User: A lone tyrosine stands out in a mostly helical site on small, acid-soluble spore protein N from Fictibacillus. What does this surface want from a nanobody?

Target: MPYHKDKQQAFQAAQQGYEQAIQSSSMLEAGGEEYGSRLKSFNQQKEEALMQIENAMETASEHQRVELDKLKAELLAIESQHPQM

Starting binder: QVQLVESGGALVQPGGSLRLSCAASGFTSTPILLRWYRQAPGKEREWVAGMTYRFGTKSYEDSVKGRFTISRDDARNTVYLQMNSLKPEDTAVYYCNVISPGNYWGQGTQVTVSS

Modelled complex:
């Protein structure tokens, strides 16, 4: 079957997961009353985004792989900005 | 040598509009996240709006949705916050923030909404 719909869906899911995780980091305020629960939510969204990136890597073209590597690097950079308790 | 300089803060009447600017210079890496925060006297700093650089997806704190818009002009290295239908509770110092990957803040610009 020459159809590759799940390949396109996997790449789009990785992009959407990246966006969701990156944006969720904005509500993290060290010392805030809800920091712990917001950190847990961010870590969950980040882990989901990383899994979606790895899934997309399985069928990614060379150009898509470069883009996915950048998304992964940016997620890890955002994670490093926030204390894990 | 990275610098973020906010401007555009002013005194306005309720229902008025303002556009804040954040001029960026000295960055050597592509930004990841562009954000606006605000802090009223005696309160914690709170997130207001954000935009991912790569895909340009915008997000807003619930109390400003539909009234505030984040945007950018890459040619001028400037991030904007358009504020419409201003309310007294929007009174605060507004801060620009950029992640790239370091975490950089501007000095703030005062917005006062009063009769």
């Amino acid at each position: 079957m020459p159809y590759h719909k799940d390949k396109q869906q996997a790449f789009q899911a990785a992009q959407q997961g990246y966006e969701q995780a990156i944006q969720s980091s904005s509500m993290l305020e060290a010392g805030g009353e809800e920091y712990g629960s917001r950190l847990k939510s961010f870590n969950q969204q980040k882990e989901e985004a990383l899994m979606q990136i790895e899934n997309a890597m399985e069928t990614a073209s060379e150009h898509q792989r470069v883009e996915l590597d950048k998304l992964k690097a940016e997620l890890l950079a955002i994670e490093s900005q926030h204390p894990q308790m | 040598q990275v610098q973020l300089v906010e401007s555009g803060g002013a005194l306005v009447q309720p229902g008025g509009s303002l556009r804040l600017s954040c001029a960026a210079s000295g960055f050597t890496s592509t930004p990841i996240l562009l954000r606006w925060y605000r802090q009223a006297p005696g309160k914690e700093r709170e997130w207001v709006a954000g935009m991912t650089y790569r895909f340009g997806t915008k997000s807003y704190e619930d109390s400003v949705k539909g009234r505030f818009t984040i945007s950018r002009d890459d040619a001028r290295n400037t991030v904007y916050l358009q504020m419409n239908s201003l309310k007294p509770e929007d009174t605060a110092v507004y801060y620009c923030n950029v992640i790239s990957p370091g975490n950089y803040w501007g000095q703030g610009t005062q917005v006062t909404v009063s009769s």

Reply: Every structure and binding outcome here is computed rather than measured. Numbering runs sequentially along each chain, not by an antibody scheme. Each trial makes a swap in the incumbent, the best binder so far.

User: In CDR2, binder Arg54 forms salt bridges with target Glu67 and Glu74 but lies against Lys70. Is Arg54Ile predicted to bind more tightly?

Reply: Yes, far more tightly, and it becomes the incumbent. Ile54 nestles against target Tyr18, Lys70 and Leu71. Nonpolar contact and relief from repulsion by Lys70 probably outweigh the lost bridges.

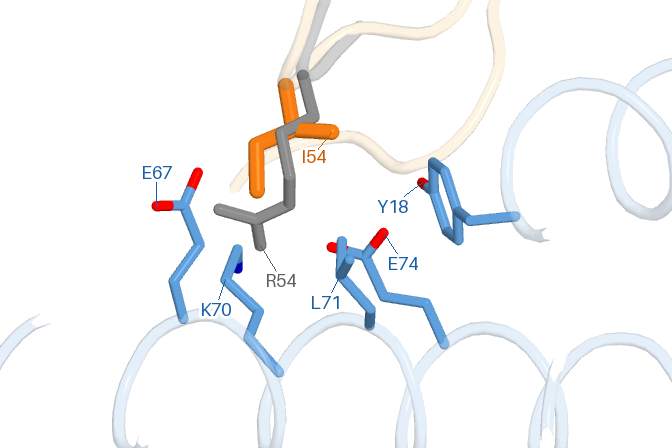
Arg54Ile, old side chain gray and new orange, with target Tyr18, Glu67, Lys70, Leu71 and Glu74 in blue. Each close-up shows one of several predicted models, with close polar atoms joined by dashes; a bond that most other predictions lack is treated as absent in the text.

User: In CDR1, binder Arg35 hydrogen-bonds to target Ser26. Would Arg35Ser change predicted binding?

Reply: Yes, it is much weaker. Ser35 only grazes Ser26, suggesting that serine is too short to bridge the gap.

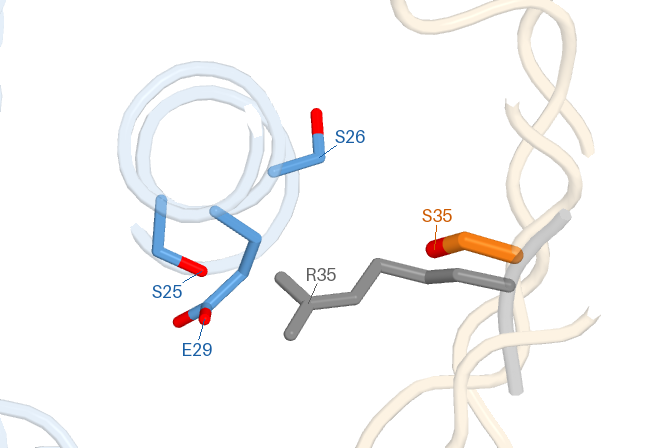
Arg35Ser beside target Ser25, Ser26 and Glu29.

User: In CDR3, binder Asn103 hydrogen-bonds to target Glu29. With Asn103Tyr, does the modelled hold differ?

Reply: Yes, it loosens. Tyr103 touches target Glu29 and Gln81 and bonds to His82. The Glu29 hydrogen bond disappears, as does binder Pro101's bond to Gln81, perhaps costing more than the ring gains.

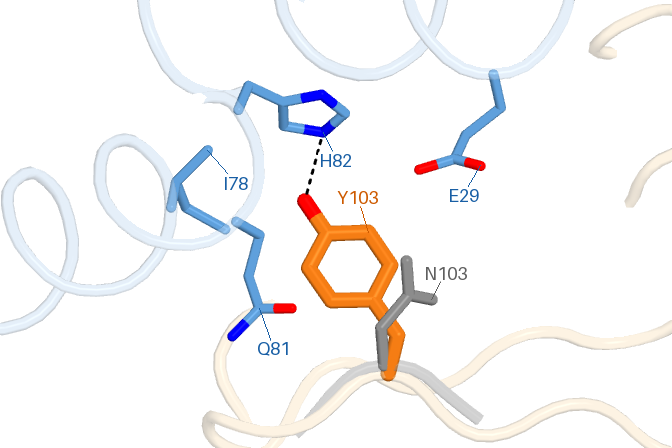
Asn103Tyr near target Glu29, Gln81 and His82.

User: Binder Ile54 rests against target Tyr18, Lys70 and Leu71. Is Ile54Asp expected to bind more tightly?

Reply: No, far more weakly, and no reliable pose emerges. Burying a carboxylate on this greasy patch, near target glutamates, is probably costly.

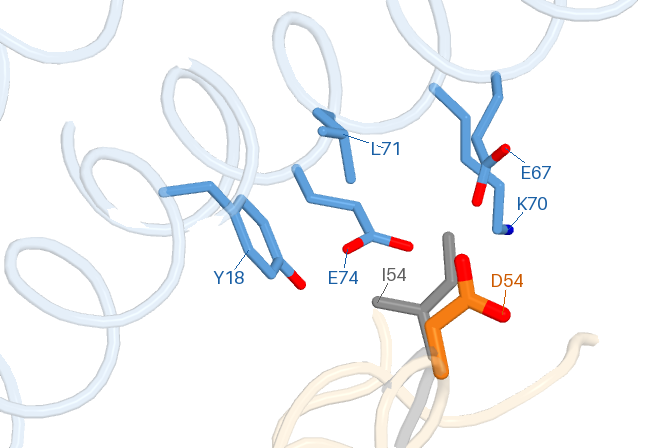
Ile54Asp laid onto the earlier pose, near target Tyr18, Lys70 and Leu71.

User: Would Arg35Pro, removing the arginine that bonds to target Ser26, alter computed binding?

Reply: Yes, it weakens greatly, and the binder's placement becomes uncertain. Proline cannot donate that hydrogen bond and may distort the strand.

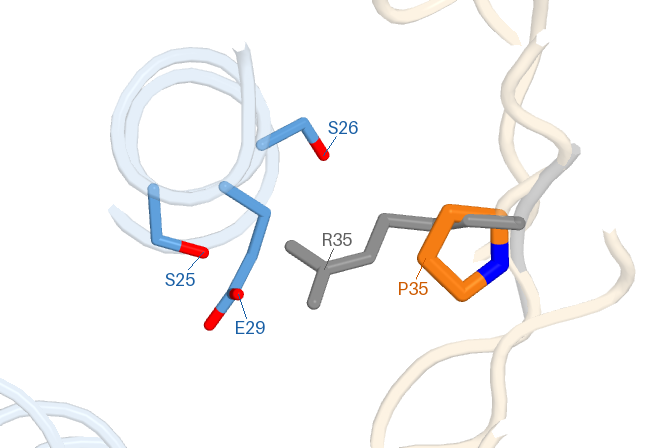
Arg35Pro laid onto the earlier pose, near target Ser26 and Glu29.

User: In CDR2, binder Thr57 hydrogen-bonds to target Glu19. With Thr57Ile, does the predicted grip change?

Reply: Yes, it slackens sharply. Ile57 touches target Tyr18 and Glu19 but loses the bond. Both side chains are beta-branched, so the missing hydroxyl is the likely cause.

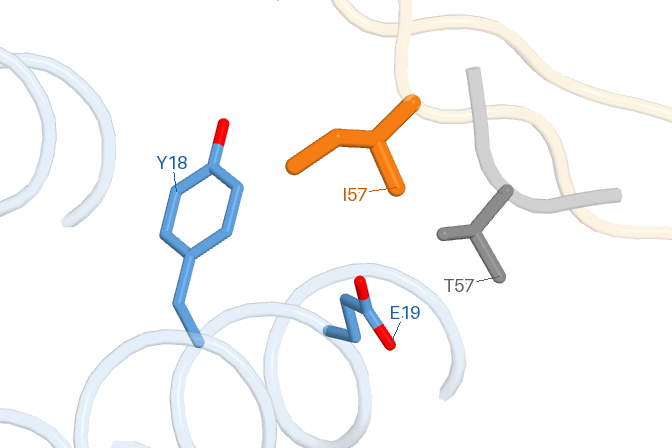
Thr57Ile beside target Tyr18 and Glu19.

User: Binder Phe55, also in CDR2, lies across target Gln15, Tyr18, Glu19 and Leu71. Is Phe55Tyr predicted to bind more tightly?

Reply: Yes, it is, and it joins Arg54Ile in the incumbent. Tyr55 keeps those contacts and adds a hydrogen bond to target Glu67, which plausibly explains the gain.

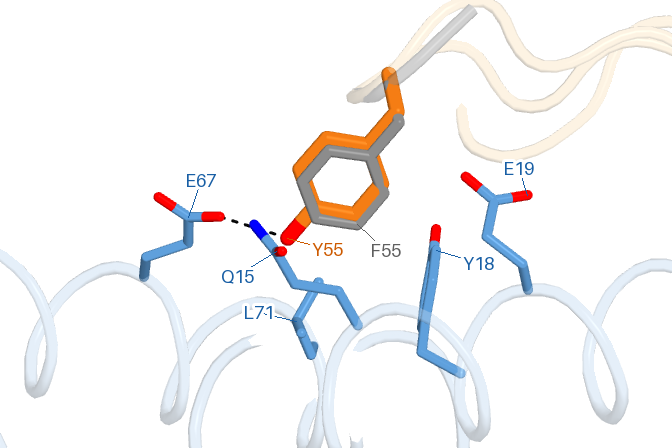
Phe55Tyr among target Gln15, Tyr18, Glu19, Glu67 and Leu71.

User: In CDR1, binder Leu33 leans on target Ile22. Would Leu33Asn bind any differently?

Reply: Yes, much more weakly in the prediction. Asn33 leaves Ile22 to bond with target Glu74. Binder Arg35 loses its bond to target Ser26, and binder Arg45 its salt bridge to target Glu29. The new polar contact apparently cannot repay these losses.

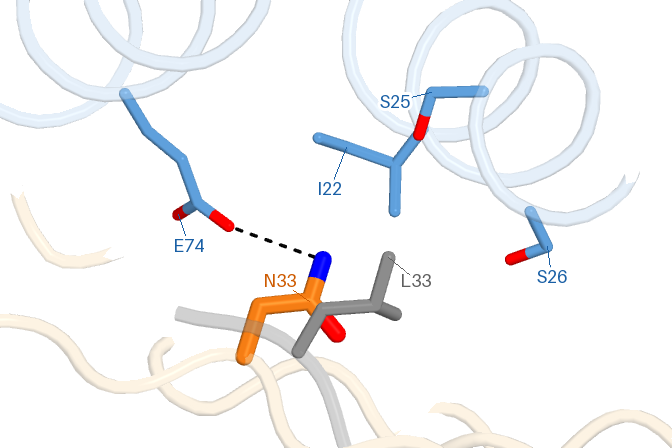
Leu33Asn near target Ile22, Ser26 and Glu74.

User: Binder Tyr55 spans target Gln15, Tyr18, Glu19, Glu67 and Leu71. With Tyr55Thr, does the computed hold change?

Reply: Yes, it drops steeply. Thr55 scarcely reaches the patch, and binder Thr52 loses its bond to target Glu19. The ring may help seat the whole loop.

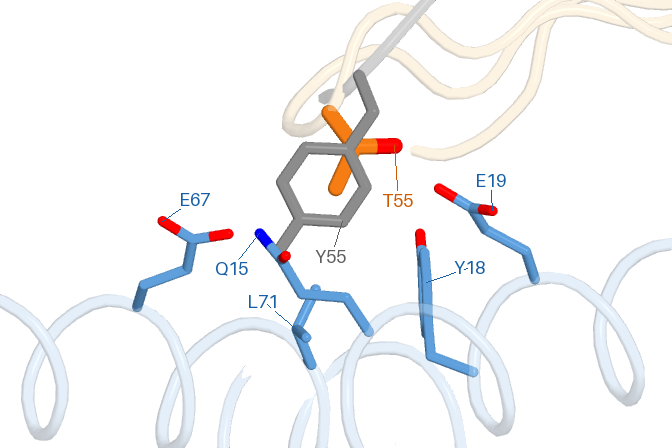
Tyr55Thr near target Tyr18, Glu19, Glu67 and Leu71.

User: Is Tyr55Arg, giving up the same ring and its bond to target Glu67, expected to bind more tightly?

Reply: No, far more weakly. Arg55 bonds to target Gln15 and forms a salt bridge with Glu19, but both it and binder Ile54 lose touch with target Tyr18 and Leu71. Charge pairing seems a poor substitute for that packing.

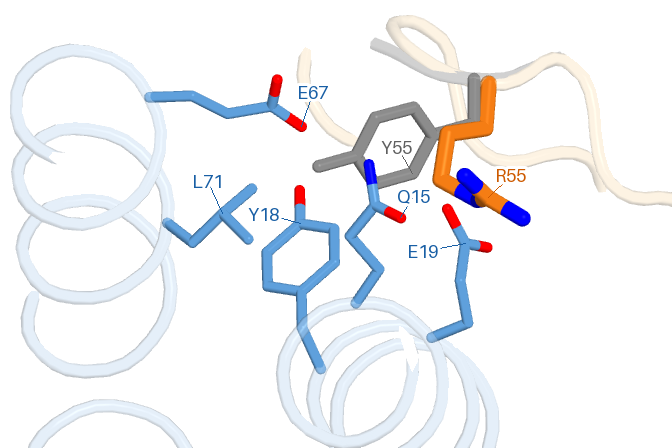
Tyr55Arg near target Gln15, Tyr18, Glu19 and Leu71.

User: In CDR3, binder Pro101 makes a backbone hydrogen bond to target Gln81. Would Pro101Leu shift predicted binding?

Reply: No, it is essentially unchanged, so the incumbent stays. Leu101 keeps the bond, which presumably does not need proline's ring.

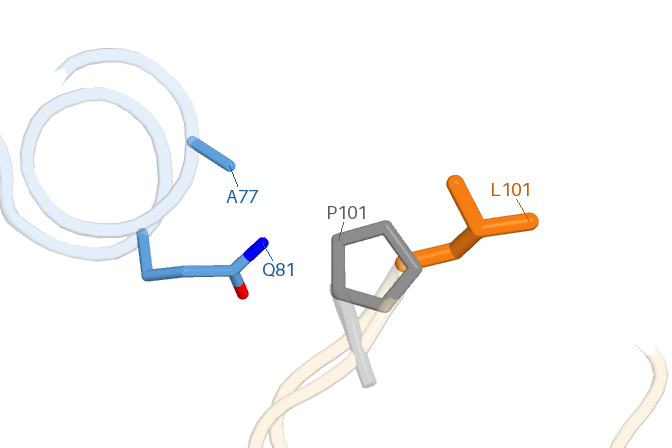
Pro101Leu beside target Ala77 and Gln81.

User: With Pro101Arg at that same contact with target Gln81, does the modelled grip differ?

Reply: Yes, it is far looser. Arg101 only brushes Gln81, and binder framework residues Glu44 and Arg45 lose contacts with target Gly31. The long, charged side chain may shift the binder, though the contacts do not show how.

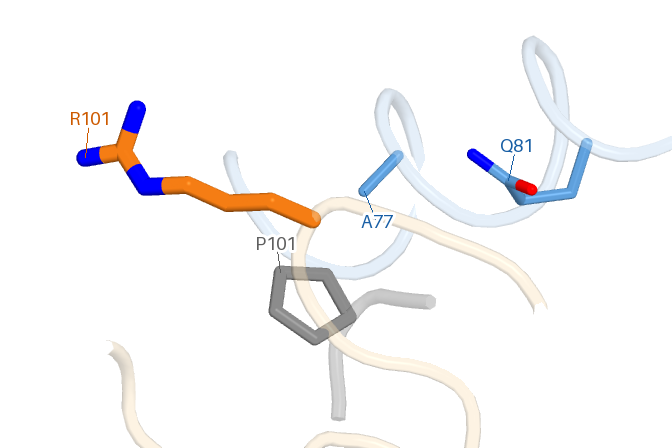
Pro101Arg beside target Ala77 and Gln81.

User: Binder Thr57 bonds to target Glu19 and, through its backbone, to Gln23. Is Thr57Tyr predicted to bind more tightly?

Reply: No, much more weakly, with no dependable pose. Tyrosine has a hydroxyl too, but its bulky ring probably cannot put it where threonine does.

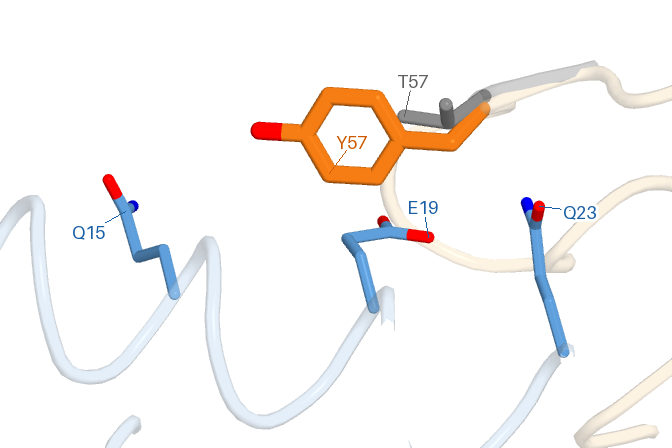
Thr57Tyr laid onto the earlier pose, near target Gln15, Glu19 and Gln23.

User: In CDR1, binder Ile32 touches target Glu74. Would Ile32Leu change computed binding?

Reply: Yes, it falls sharply, and the binder cannot be placed with confidence. Isoleucine's beta branch may shape the loop, but the contacts do not explain so large an effect.

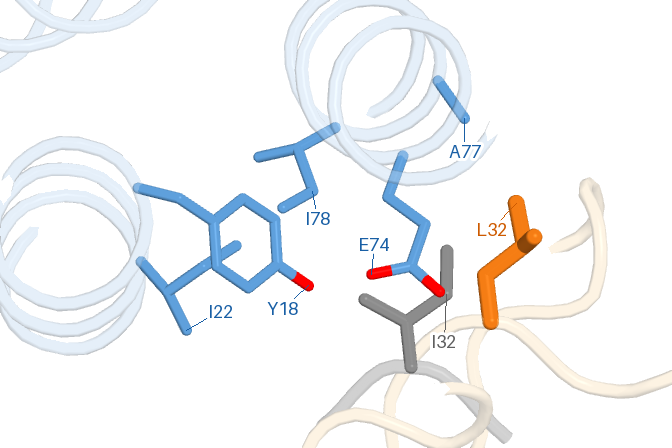
Ile32Leu near target Ile22, Glu74 and Ile78.

User: Binder Tyr55 covers target Tyr18 and Leu71 along with Gln15, Glu19 and Glu67. With Tyr55Leu, does the predicted hold differ?

Reply: Yes, it is far weaker. Leu55 keeps only Tyr18 and Leu71, and binder Thr52 loses target Glu19. Hydrophobicity without the ring's reach seems insufficient.

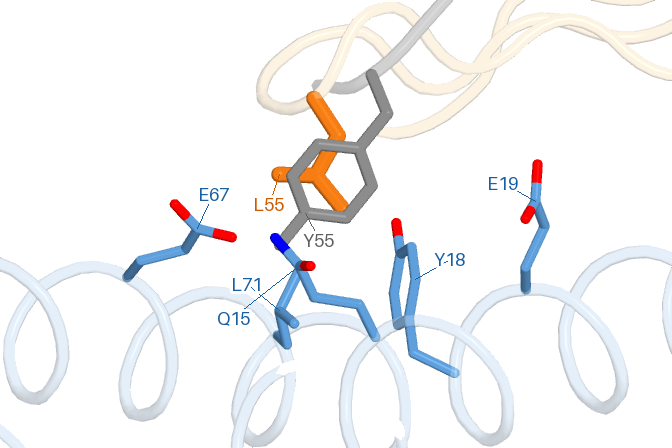
Tyr55Leu near target Tyr18, Glu19, Glu67 and Leu71.

User: Is Ile54Pro, replacing the isoleucine against target Tyr18, Lys70 and Leu71, expected to bind more tightly?

Reply: No, far more weakly, and no trustworthy pose results. Although nonpolar, proline constrains the backbone and may bend CDR2 out of shape.

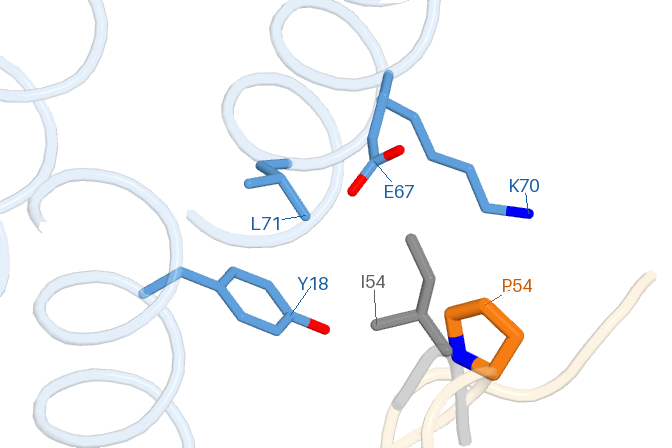
Ile54Pro laid onto the earlier pose, near target Tyr18, Lys70 and Leu71.

User: Would Pro101Gln, where the binder's backbone bonds to target Gln81, alter predicted binding?

Reply: Not appreciably, and the incumbent stays. Gln101 hardly meets Gln81, while binder Ile32 gains contact with target Ile78. The backbone bond therefore looks dispensable, and its loss alone is unlikely to explain Pro101Arg.

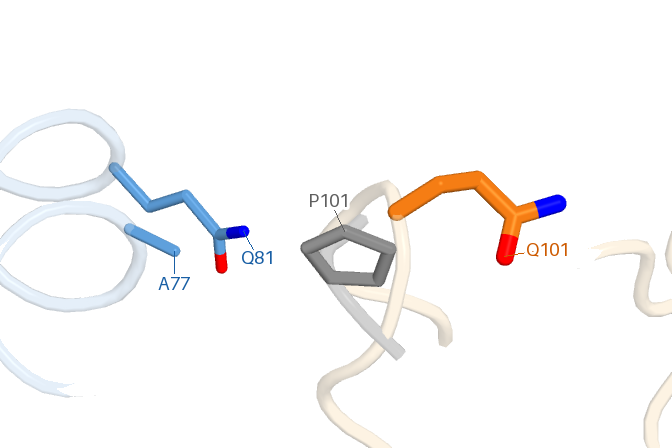
Pro101Gln beside target Ala77 and Gln81.

User: Which design comes out best overall?

Reply: Arg54Ile+Phe55Tyr, which has a confidently modelled interface and is predicted to bind far better than the start.

Final binder: QVQLVESGGALVQPGGSLRLSCAASGFTSTPILLRWYRQAPGKEREWVAGMTYIYGTKSYEDSVKGRFTISRDDARNTVYLQMNSLKPEDTAVYYCNVISPGNYWGQGTQVTVSS

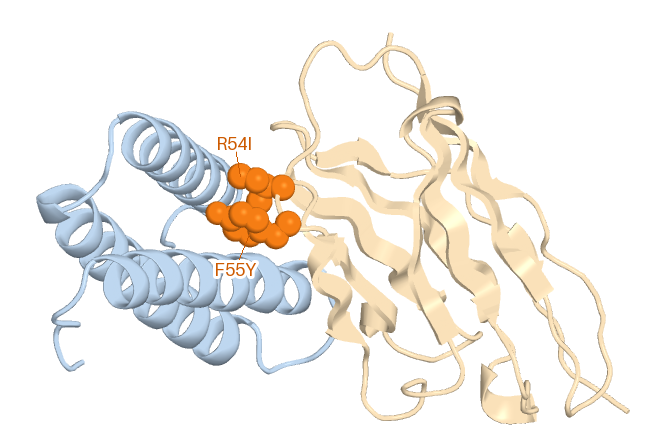
The final complex, target pale blue and binder pale orange, with binder Ile54 and Tyr55 as orange spheres.

User: So what does this target want from a binder?

Reply: The predictions favor a CDR2 that covers target Tyr18 and Leu71, with nonpolar isoleucine at binder position 54 and an aromatic ring at 55, preferably tyrosine, whose hydroxyl reaches target Glu67. Alongside, the binder's small hydroxyl residues Thr52, Thr57 and Ser59 serve the polar edge formed by target Glu19 and Gln23.

They also favor keeping binder Ile32 against target Glu74, nonpolar Leu33 against target Ile22, long Arg35 reaching target Ser26, and compact Asn103 bonding to target Glu29. The binder's framework adds contacts through Tyr37, Glu44, Arg45, Trp47 and Trp105, though no trial varies them. Binder position 101 tolerates leucine or glutamine without gain.

The predictions disfavor the charged residues tried at binder positions 54, 55 and 101, proline at 35 or 54, a short side chain at 35 or 55, and extra bulk at 57 or 103. A new polar bond seems to help when the existing contacts survive, and to fall short when it displaces them.